Minibinder mutations against a Parachlamydia thioredoxin

The binder covered a surface of thioredoxin 1 from Parachlamydia sp. AcF125 made of loops and neighbouring stretches of helix, where two tryptophans lay among aliphatic and acidic side chains. All structures were computed, and every change in binding is a prediction of interface quality rather than a measurement.

Target sequence: MHARGFFLALFLMIGTVNFASDISPKAFSVEGKTISPIEEIGEQNFSIKIEKGYVVVEFFAHWCGSCQAFEPIFTKVAQDMQESVTFYKVDIDTSWSLVEQYGVENIPTLIIFRGGIEASRHASEMAEESLREFILANF

Starting binder, 87 residues: NEKKKEVFKEMIEQIPEYAKEAAASGKFKKPYRKFEKAGEEIAEKYGVEFTDEDFRELGKLLREYMRYRADGESEEEVLKKLKEEVE

Predicted structure:
């Protein structure tokens, strides 16, 4: 059931952090894309955020080593696909009602929604190619 | 009531064992359910019947522990903080 590989690689989103002044769209406007397109959402806005389009949600926690190892992979794929796919993440420690509602039993867990309806899920971290295939398979 | 506070204090002392199991794999369902069951057994020992709200509060304590520890606070600091919450 739980396929958490133990890991340790920490990926820092330096581009998301080092902007001194509000910067500046200039630093990020070369292609009109952001460094990290993954928005953290929770109980108060989940239903609205997944209502439309093709949406991928990661359930995670800060204490989860495999979630930490997965983050750079998820971020990279999200950066590559953000024109067609919307990416969110949910912290299970602050959104427990969503954990119960969707029956999430281990992390990381990805759930794909189409038009607000669950289309597929995967309960473990994935290599980059597997993640791309998972997302594209339900497209 | 005072008996219920004693149950929560006793359960707080047990949190690290269950937290360690959940953190090791990310498969949190099993250790979290075991923690709830242990709480029910301790409540019976004190002659207290847990309500749904009591189970939700118990689960909240475990999740708070996980979060504070992930933020870098020591086990000792977090356990003290949680015991103060249930006073």
């Amino acid at each position: 059931m739980h396929a958490r590989g133990f890991f340790l690689a920490l990926f820092l989103m330096i581009g998301t952090v080092n902007f001194a002044s509000d910067i500046s769209p200039k630093a990020f406007s070369v292609e009109g894309k952001t460094i990290s397109p993954i928005e953290e959402i929770g109980e108060q806005n989940f239903s609205i955020k997944i209502e439309k389009g093709y949406v991928v949600v990661e359930f995670f926690a800060h204490w989860c080593g495999s979630c930490q190892a997965f983050e750079p992979i998820f971020t990279k794929v999200a950066q590559d696909m953000q024109e067609s796919v919307t990416f969110y993440k949910v912290d299970i420690d602050t959104s427990w009602s969503l954990v119960e509602q969707y029956g999430v039993e281990n992390i990381p867990t990805l759930i794909i929604f189409r038009g607000g309806i669950e289309a597929s899920r995967h309960a473990s971290e994935m290599a980059e190619e597997s993640l791309r295939e998972f997302i594209l398979a339900n497209f | 009531n005072e008996k219920k506070k004693e149950v929560f204090k006793e359960m707080i002392e047990q949190i690290p064992e269950y937290a360690k199991e959940a953190a090791a794999s990310g498969k949190f369902k099993k250790p979290y359910r075991k923690f709830e069951k242990a709480g029910e057994e301790i409540a019976e020992k004190y002659g207290v019947e847990f309500t749904d709200e009591d189970f939700r509060e118990l689960g909240k304590l475990l999740r708070e522990y996980m979060r504070y520890r992930a933020d870098g606070e020591s086990e000792e600091e977090v356990l003290k903080k949680l015991k103060e919450e249930v006073e």

In the starting model, binder F28, on helix 2, sat against target W63, I92, W96, V99 and the V104 to I107 loop. The binder's own preceding loop lay along target N106 and I107, and its helix 3 covered target H62, W63, D93 and W96. The starting design served as the first lead, and each trial mutated the current lead.

Trial 1. The mutations A22→V, K27→R and K29→Q were predicted to destabilize the complex severely. Binder K27, in the loop, had rested on target N106, and K29, on helix 2, had formed a salt bridge with target E105. Glutamine lacks the charge for that bridge, but the variant could not be docked reliably, leaving the cause uncertain.

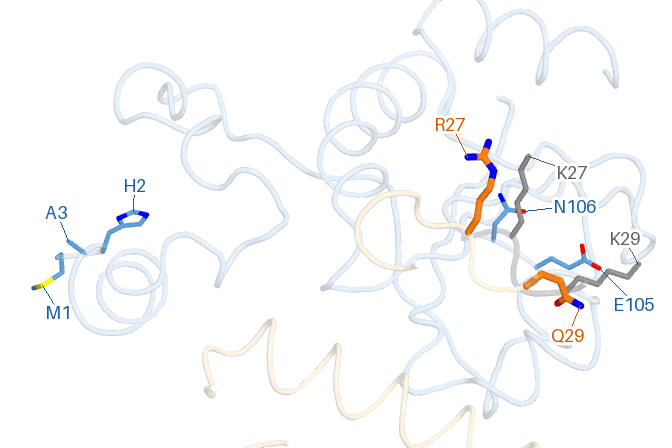
K27→R and K29→Q with target E105 and N106, showing old side chains in gray, new ones in orange and target residues in blue. These views use one predicted model apiece and draw its polar contacts as dashes; the text goes by what most predictions agree on, which may be fewer bonds.

Trial 2. With A22→I, A23→L and F28→N, predicted binding was essentially unchanged. The binder, however, sat differently. N28 kept none of the phenylalanine's contacts, while on helix 1, I22 grazed target S84 and L23 settled against target Y54, S84, V85, L136 and F139. This largely hydrophobic patch may have compensated for the original site. The variant was not kept.

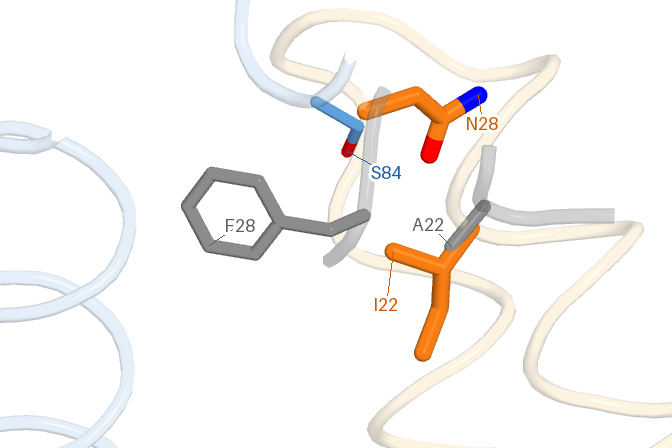
F28→N and A22→I with target S84, the old binder overlaid on the new pose.

Trial 3. F28→I, R56→E and D71→L were predicted to strengthen binding, and this variant became the current lead. The smaller I28 gave up target V99 and N106 but kept the other hydrophobic contacts and a backbone hydrogen bond to target E105. On helix 3, L71 reached target H62, which the aspartate had not, and R67 gained a salt bridge to target D91. That extra anchoring may have outweighed placing E56 near the like-charged target E100.

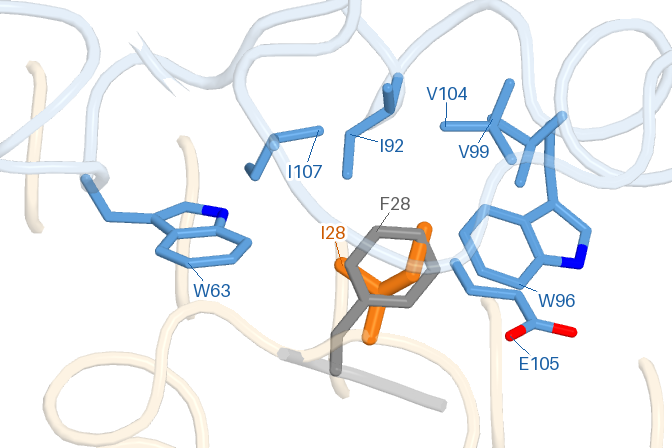
F28→I among target W63, I92, W96, V99, V104, E105 and I107.

Trial 4. Computed binding went down sharply with A23→E, E56→R and A70→R. No dependable pose emerged. Binder A70, on helix 3, had fitted against target H62 and W63, where a long, charged arginine may have lacked room. Position 56 merely regained its starting residue, making it a less likely cause.

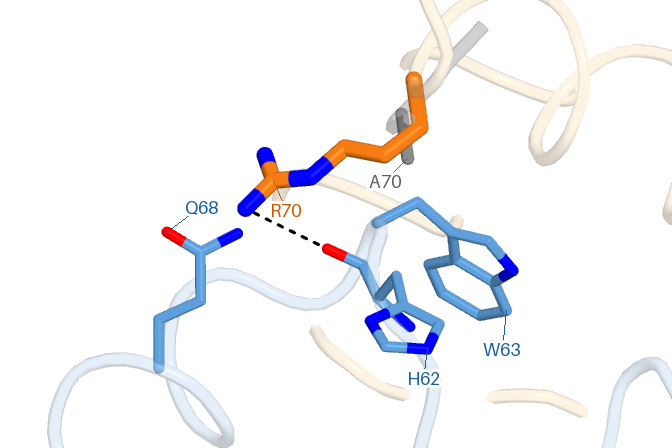
A70→R beside target H62, W63 and Q68.

Trial 5. The combination A22→R, K27→H and M66→L gave much lower predicted affinity. Binder K27 had hydrogen-bonded to target N106, and M66, on helix 3, had lain against target W63. Branched leucine may not follow an indole ring as flexible methionine can, though the model found no clear placement to confirm this.

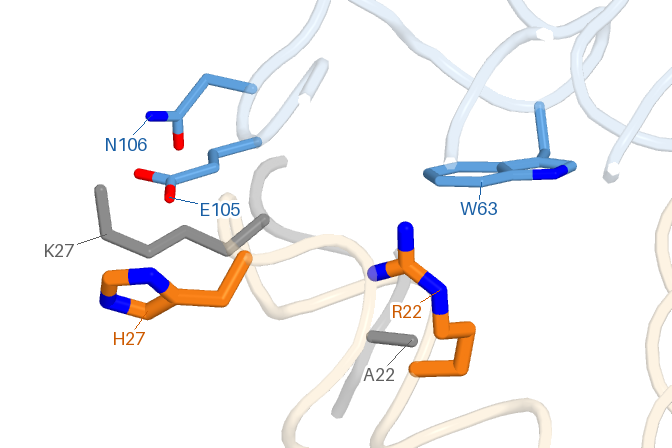
K27→H and A22→R near target W63, E105 and N106.

Trial 6. After A23→Q, Y32→F and M66→A, predicted binding was greatly reduced. Binder Y32, on helix 2, had leaned on target W96, and phenylalanine kept its ring while dropping the hydroxyl. Alanine removed most of the side chain that had covered target W63. Either loss could have left the binder without a settled position.

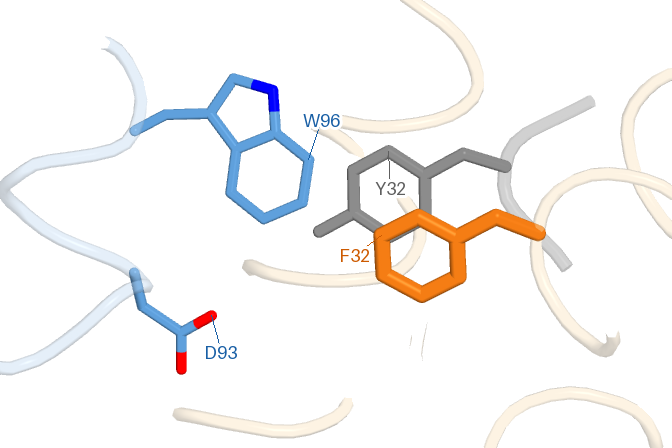
Y32→F next to target D93 and W96.

Trial 7. I28→D and Y32→F were predicted to weaken binding drastically. The complex had no trustworthy arrangement. Binder I28 had been nestled among target W63, I92, W96, V104 and I107. A carboxylate is costly to bury among such groups, especially beside acidic target E105, so it was the likelier cause, although Y32→F was not cleared.

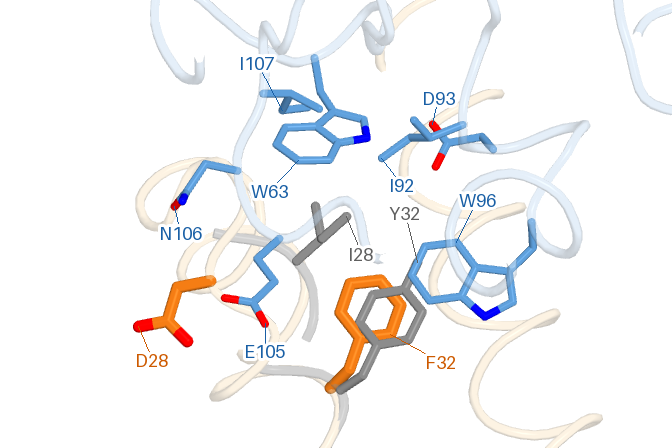
I28→D and Y32→F overlaid on the earlier pose, with target W63, I92, W96, E105 and I107.

Trial 8. Predicted affinity was far lower with A22→S and R67→M. Binder A22 had only brushed target W63, whereas R67 had paired with target D91 and rested on D93 and T94. Methionine offers length but no charge to this acidic patch, a plausible reason why the docking became uncertain.

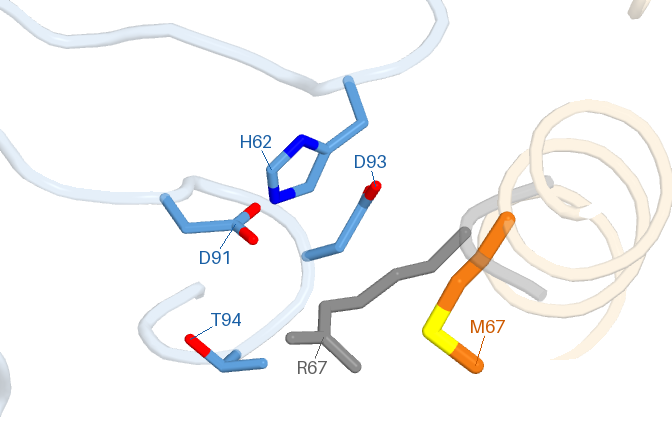
R67→M near target H62, D91, D93 and T94.

Trial 9. G26→L, K29→V and R63→F lowered computed binding. The binder shifted, and L26, in its loop, met target A9, L10 and M13. Binder V29 touched target W96 and N106 as well as E105. On helix 3, F63 lay against target G65, whereas the arginine had covered target D93 and W96. The new nonpolar contacts apparently did not repay those lost.

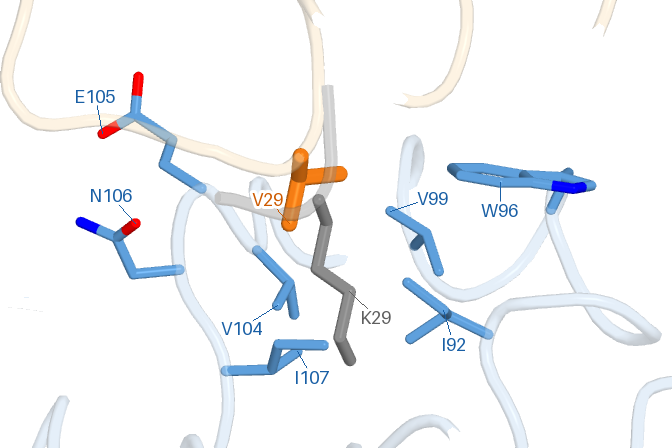
K29→V with target W96, E105 and N106, the old binder overlaid on the new pose.

Trial 10. Together, A22→N, I28→E and R67→N were predicted to destabilize the complex heavily. No convincing pose remained. The variant put an acid where binder I28 had met the target's hydrophobic cluster and removed the positive charge facing target D91, and either might have been enough.

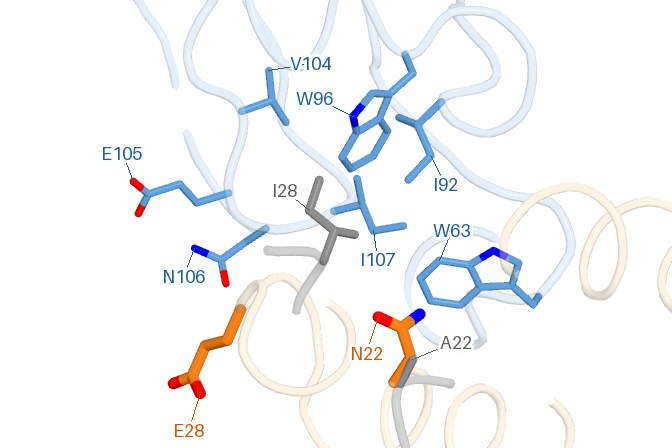
I28→E and A22→N overlaid on the earlier pose, with target W63, I92, W96 and E105.

Trial 11. Computed binding fell steeply with G26→Q, Y32→W and A70→E. All enlarged side chains near the target: G26 had skimmed target N106 and I107, Y32 had met W96, and A70 had met H62 and W63. Crowding was possible, but the modelled placement was too doubtful to show it.

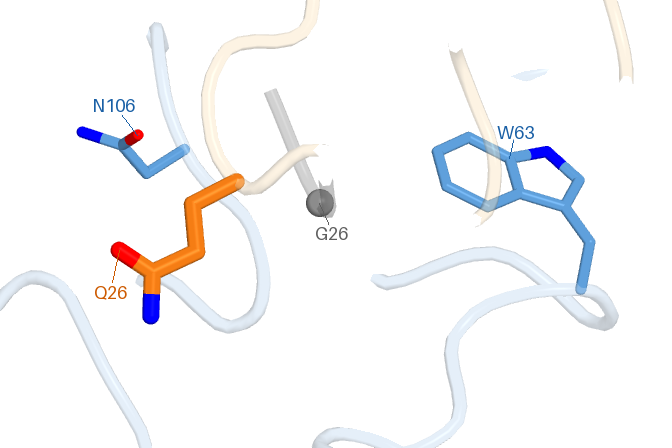
G26→Q overlaid on the earlier pose, near target W63 and N106.

Trial 12. With I28→F and L71→E, predicted binding was reduced. Phenylalanine recovered target V99 and N106, and binder K29 regained its salt bridge to target E105. However, E71 lost target H62, binder R63 left target D93, and binder R67 left target T94. Broader contact around helix 2 seemingly did not offset a looser helix 3, although neither mutation was tested alone.

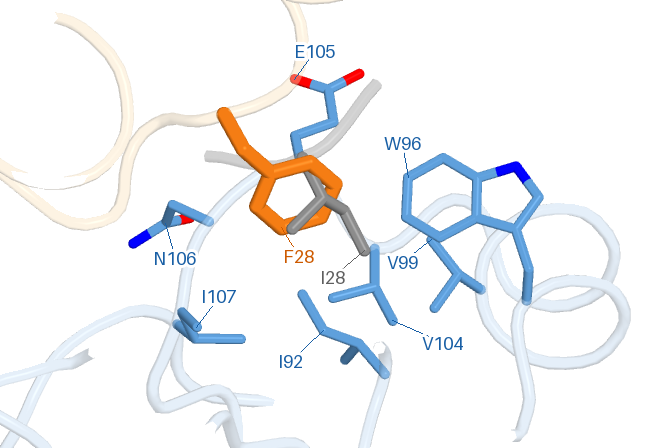
I28→F among target I92, W96, V99, V104 and N106, the old binder overlaid on the new pose.

Trial 13. I28→N, K29→E and M66→Q led to much lower predicted affinity. The model could not place the binder with any certainty. Polar amides replaced the nonpolar groups that had met target I92, W96 and W63, and binder E29 would have faced the like charge of target E105.

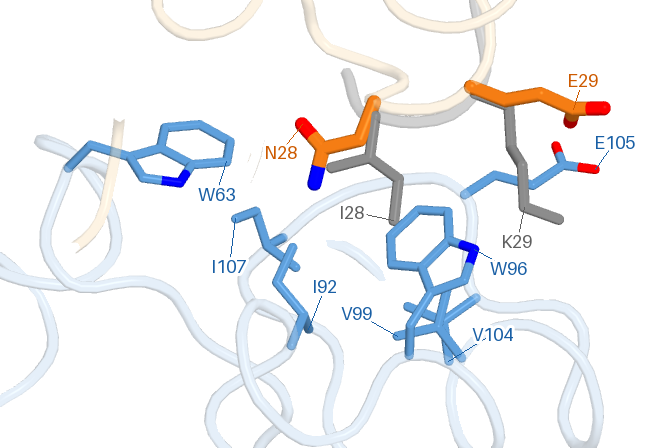
I28→N and K29→E overlaid on the earlier pose, with target W63, I92, W96 and E105.

Trial 14. A22→Y, K29→R and M66→R were predicted to weaken binding greatly. Yet binder R29 formed a salt bridge with target E105 and hydrogen bonds to the backbone of target V99 and V104. Binder R66 still lay on target W63, while Y22 made no lasting contact. These contacts did not explain so large a drop.

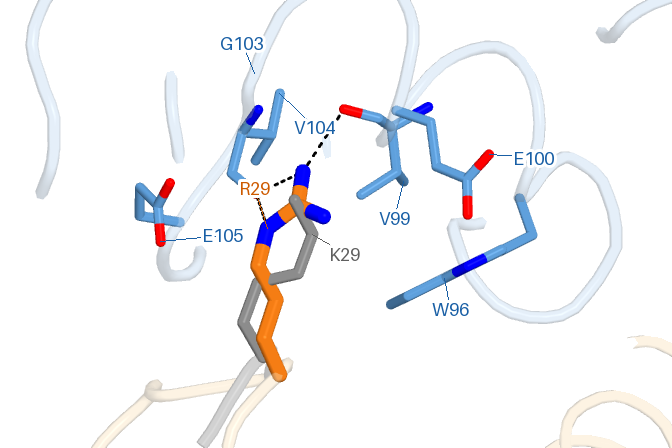
K29→R near target V99, V104 and E105.

Trial 15. Predicted binding was improved by K9→L, G26→N and K27→N, which were carried into the current lead. Binder L9, on helix 1, stayed clear of the target, as the lysine had. Both asparagines only grazed target E105 and N106, the hydrogen bond from K27 was gone, and binder I28 lost target W63. The contacts offered no evident reason for the gain.

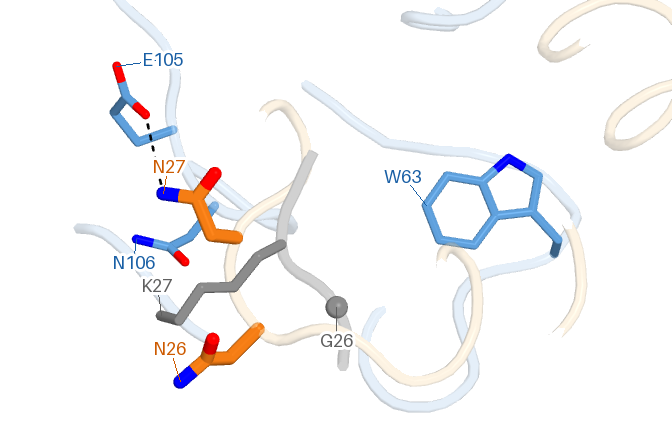
G26→N and K27→N near target W63, E105 and N106.

Trial 16. With I28→E and R63→L, computed binding went down a long way. Again there was no reliable pose. Glutamate put charge where binder I28 had met target I92, W96 and I107, and leucine removed the long basic side chain that had spanned target D93 and W96.

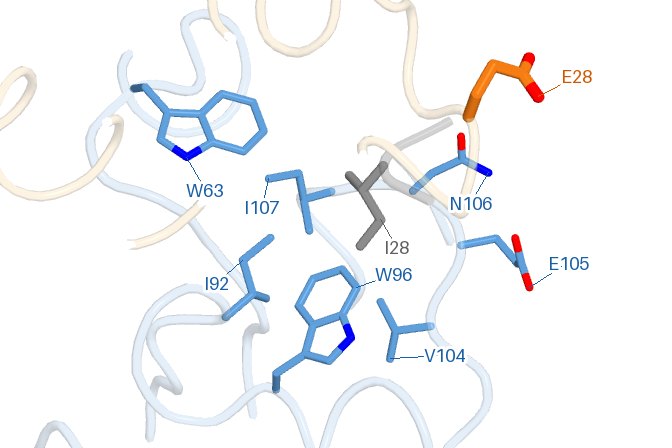
I28→E overlaid on the earlier pose, with target I92, W96, E105 and I107.

Trial 17. A22→L and R33→E were predicted to stabilize the complex, and both were kept. Binder L22 sat against target W63, which alanine had scarcely reached, while position 33, on helix 2, stayed off the target. Binder N26 now hydrogen-bonded to target S66 and, backbone to backbone, to I107, and binder N27 bonded to target N106. Binder I28, K29 and L71 lost touch with target V104, W96 and H62 respectively. Leucine may have helped seat the loop, but its effect was not isolated.

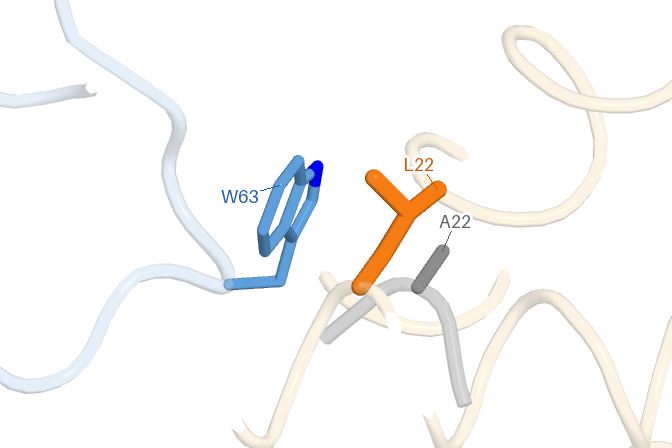
A22→L beside target W63.

The design from trial 17 was the best overall, with a confidently modelled interface and much higher predicted affinity than the start. It carried K9→L, A22→L, G26→N, K27→N, F28→I, R33→E, R56→E and D71→L.

Final binder: NEKKKEVFLEMIEQIPEYAKELAASNNIKKPYEKFEKAGEEIAEKYGVEFTDEDFEELGKLLREYMRYRALGESEEEVLKKLKEEVE

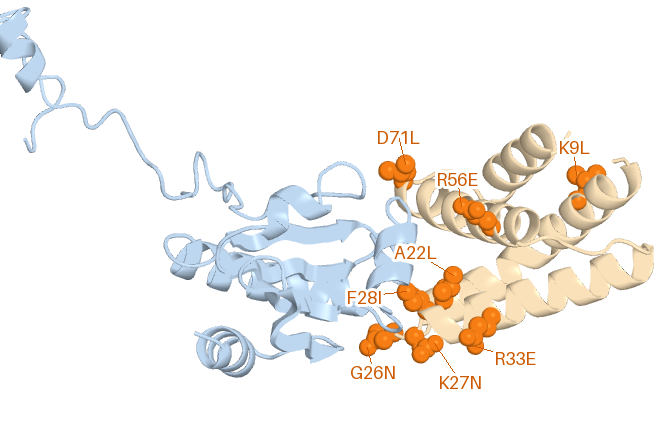
The final complex, with the target in pale blue, the binder in pale orange and side chains that differ from the start as orange spheres.

Because mutations always came in groups, the lessons for single positions are inferences. The predictions favored a hydrophobic residue at binder position 28, against target I92, W96 and I107, with its backbone bonded to target E105. Isoleucine and phenylalanine both occupied this site, whereas every variant with aspartate, glutamate or asparagine there lost the pose or moved elsewhere.

Around target W63, the predictions favored binder L22, M66 and a small A70. Hydrophobicity alone seemed insufficient at position 22, since variants with valine, isoleucine or tyrosine brought no gain. Target W96 was covered by binder Y32 and R63, and the target's polar loop region was met by the short amides of binder N26 and N27.

The models also favored keeping positive side chains opposite the target's acids, with binder K29 at target E105 and binder R63 and R67 near target D93. They argued for avoiding polar groups at binder position 28 and long, charged ones at 70, and for caution in replacing binder K29, Y32, R63, M66 or R67, since every variant that did so had lower predicted affinity.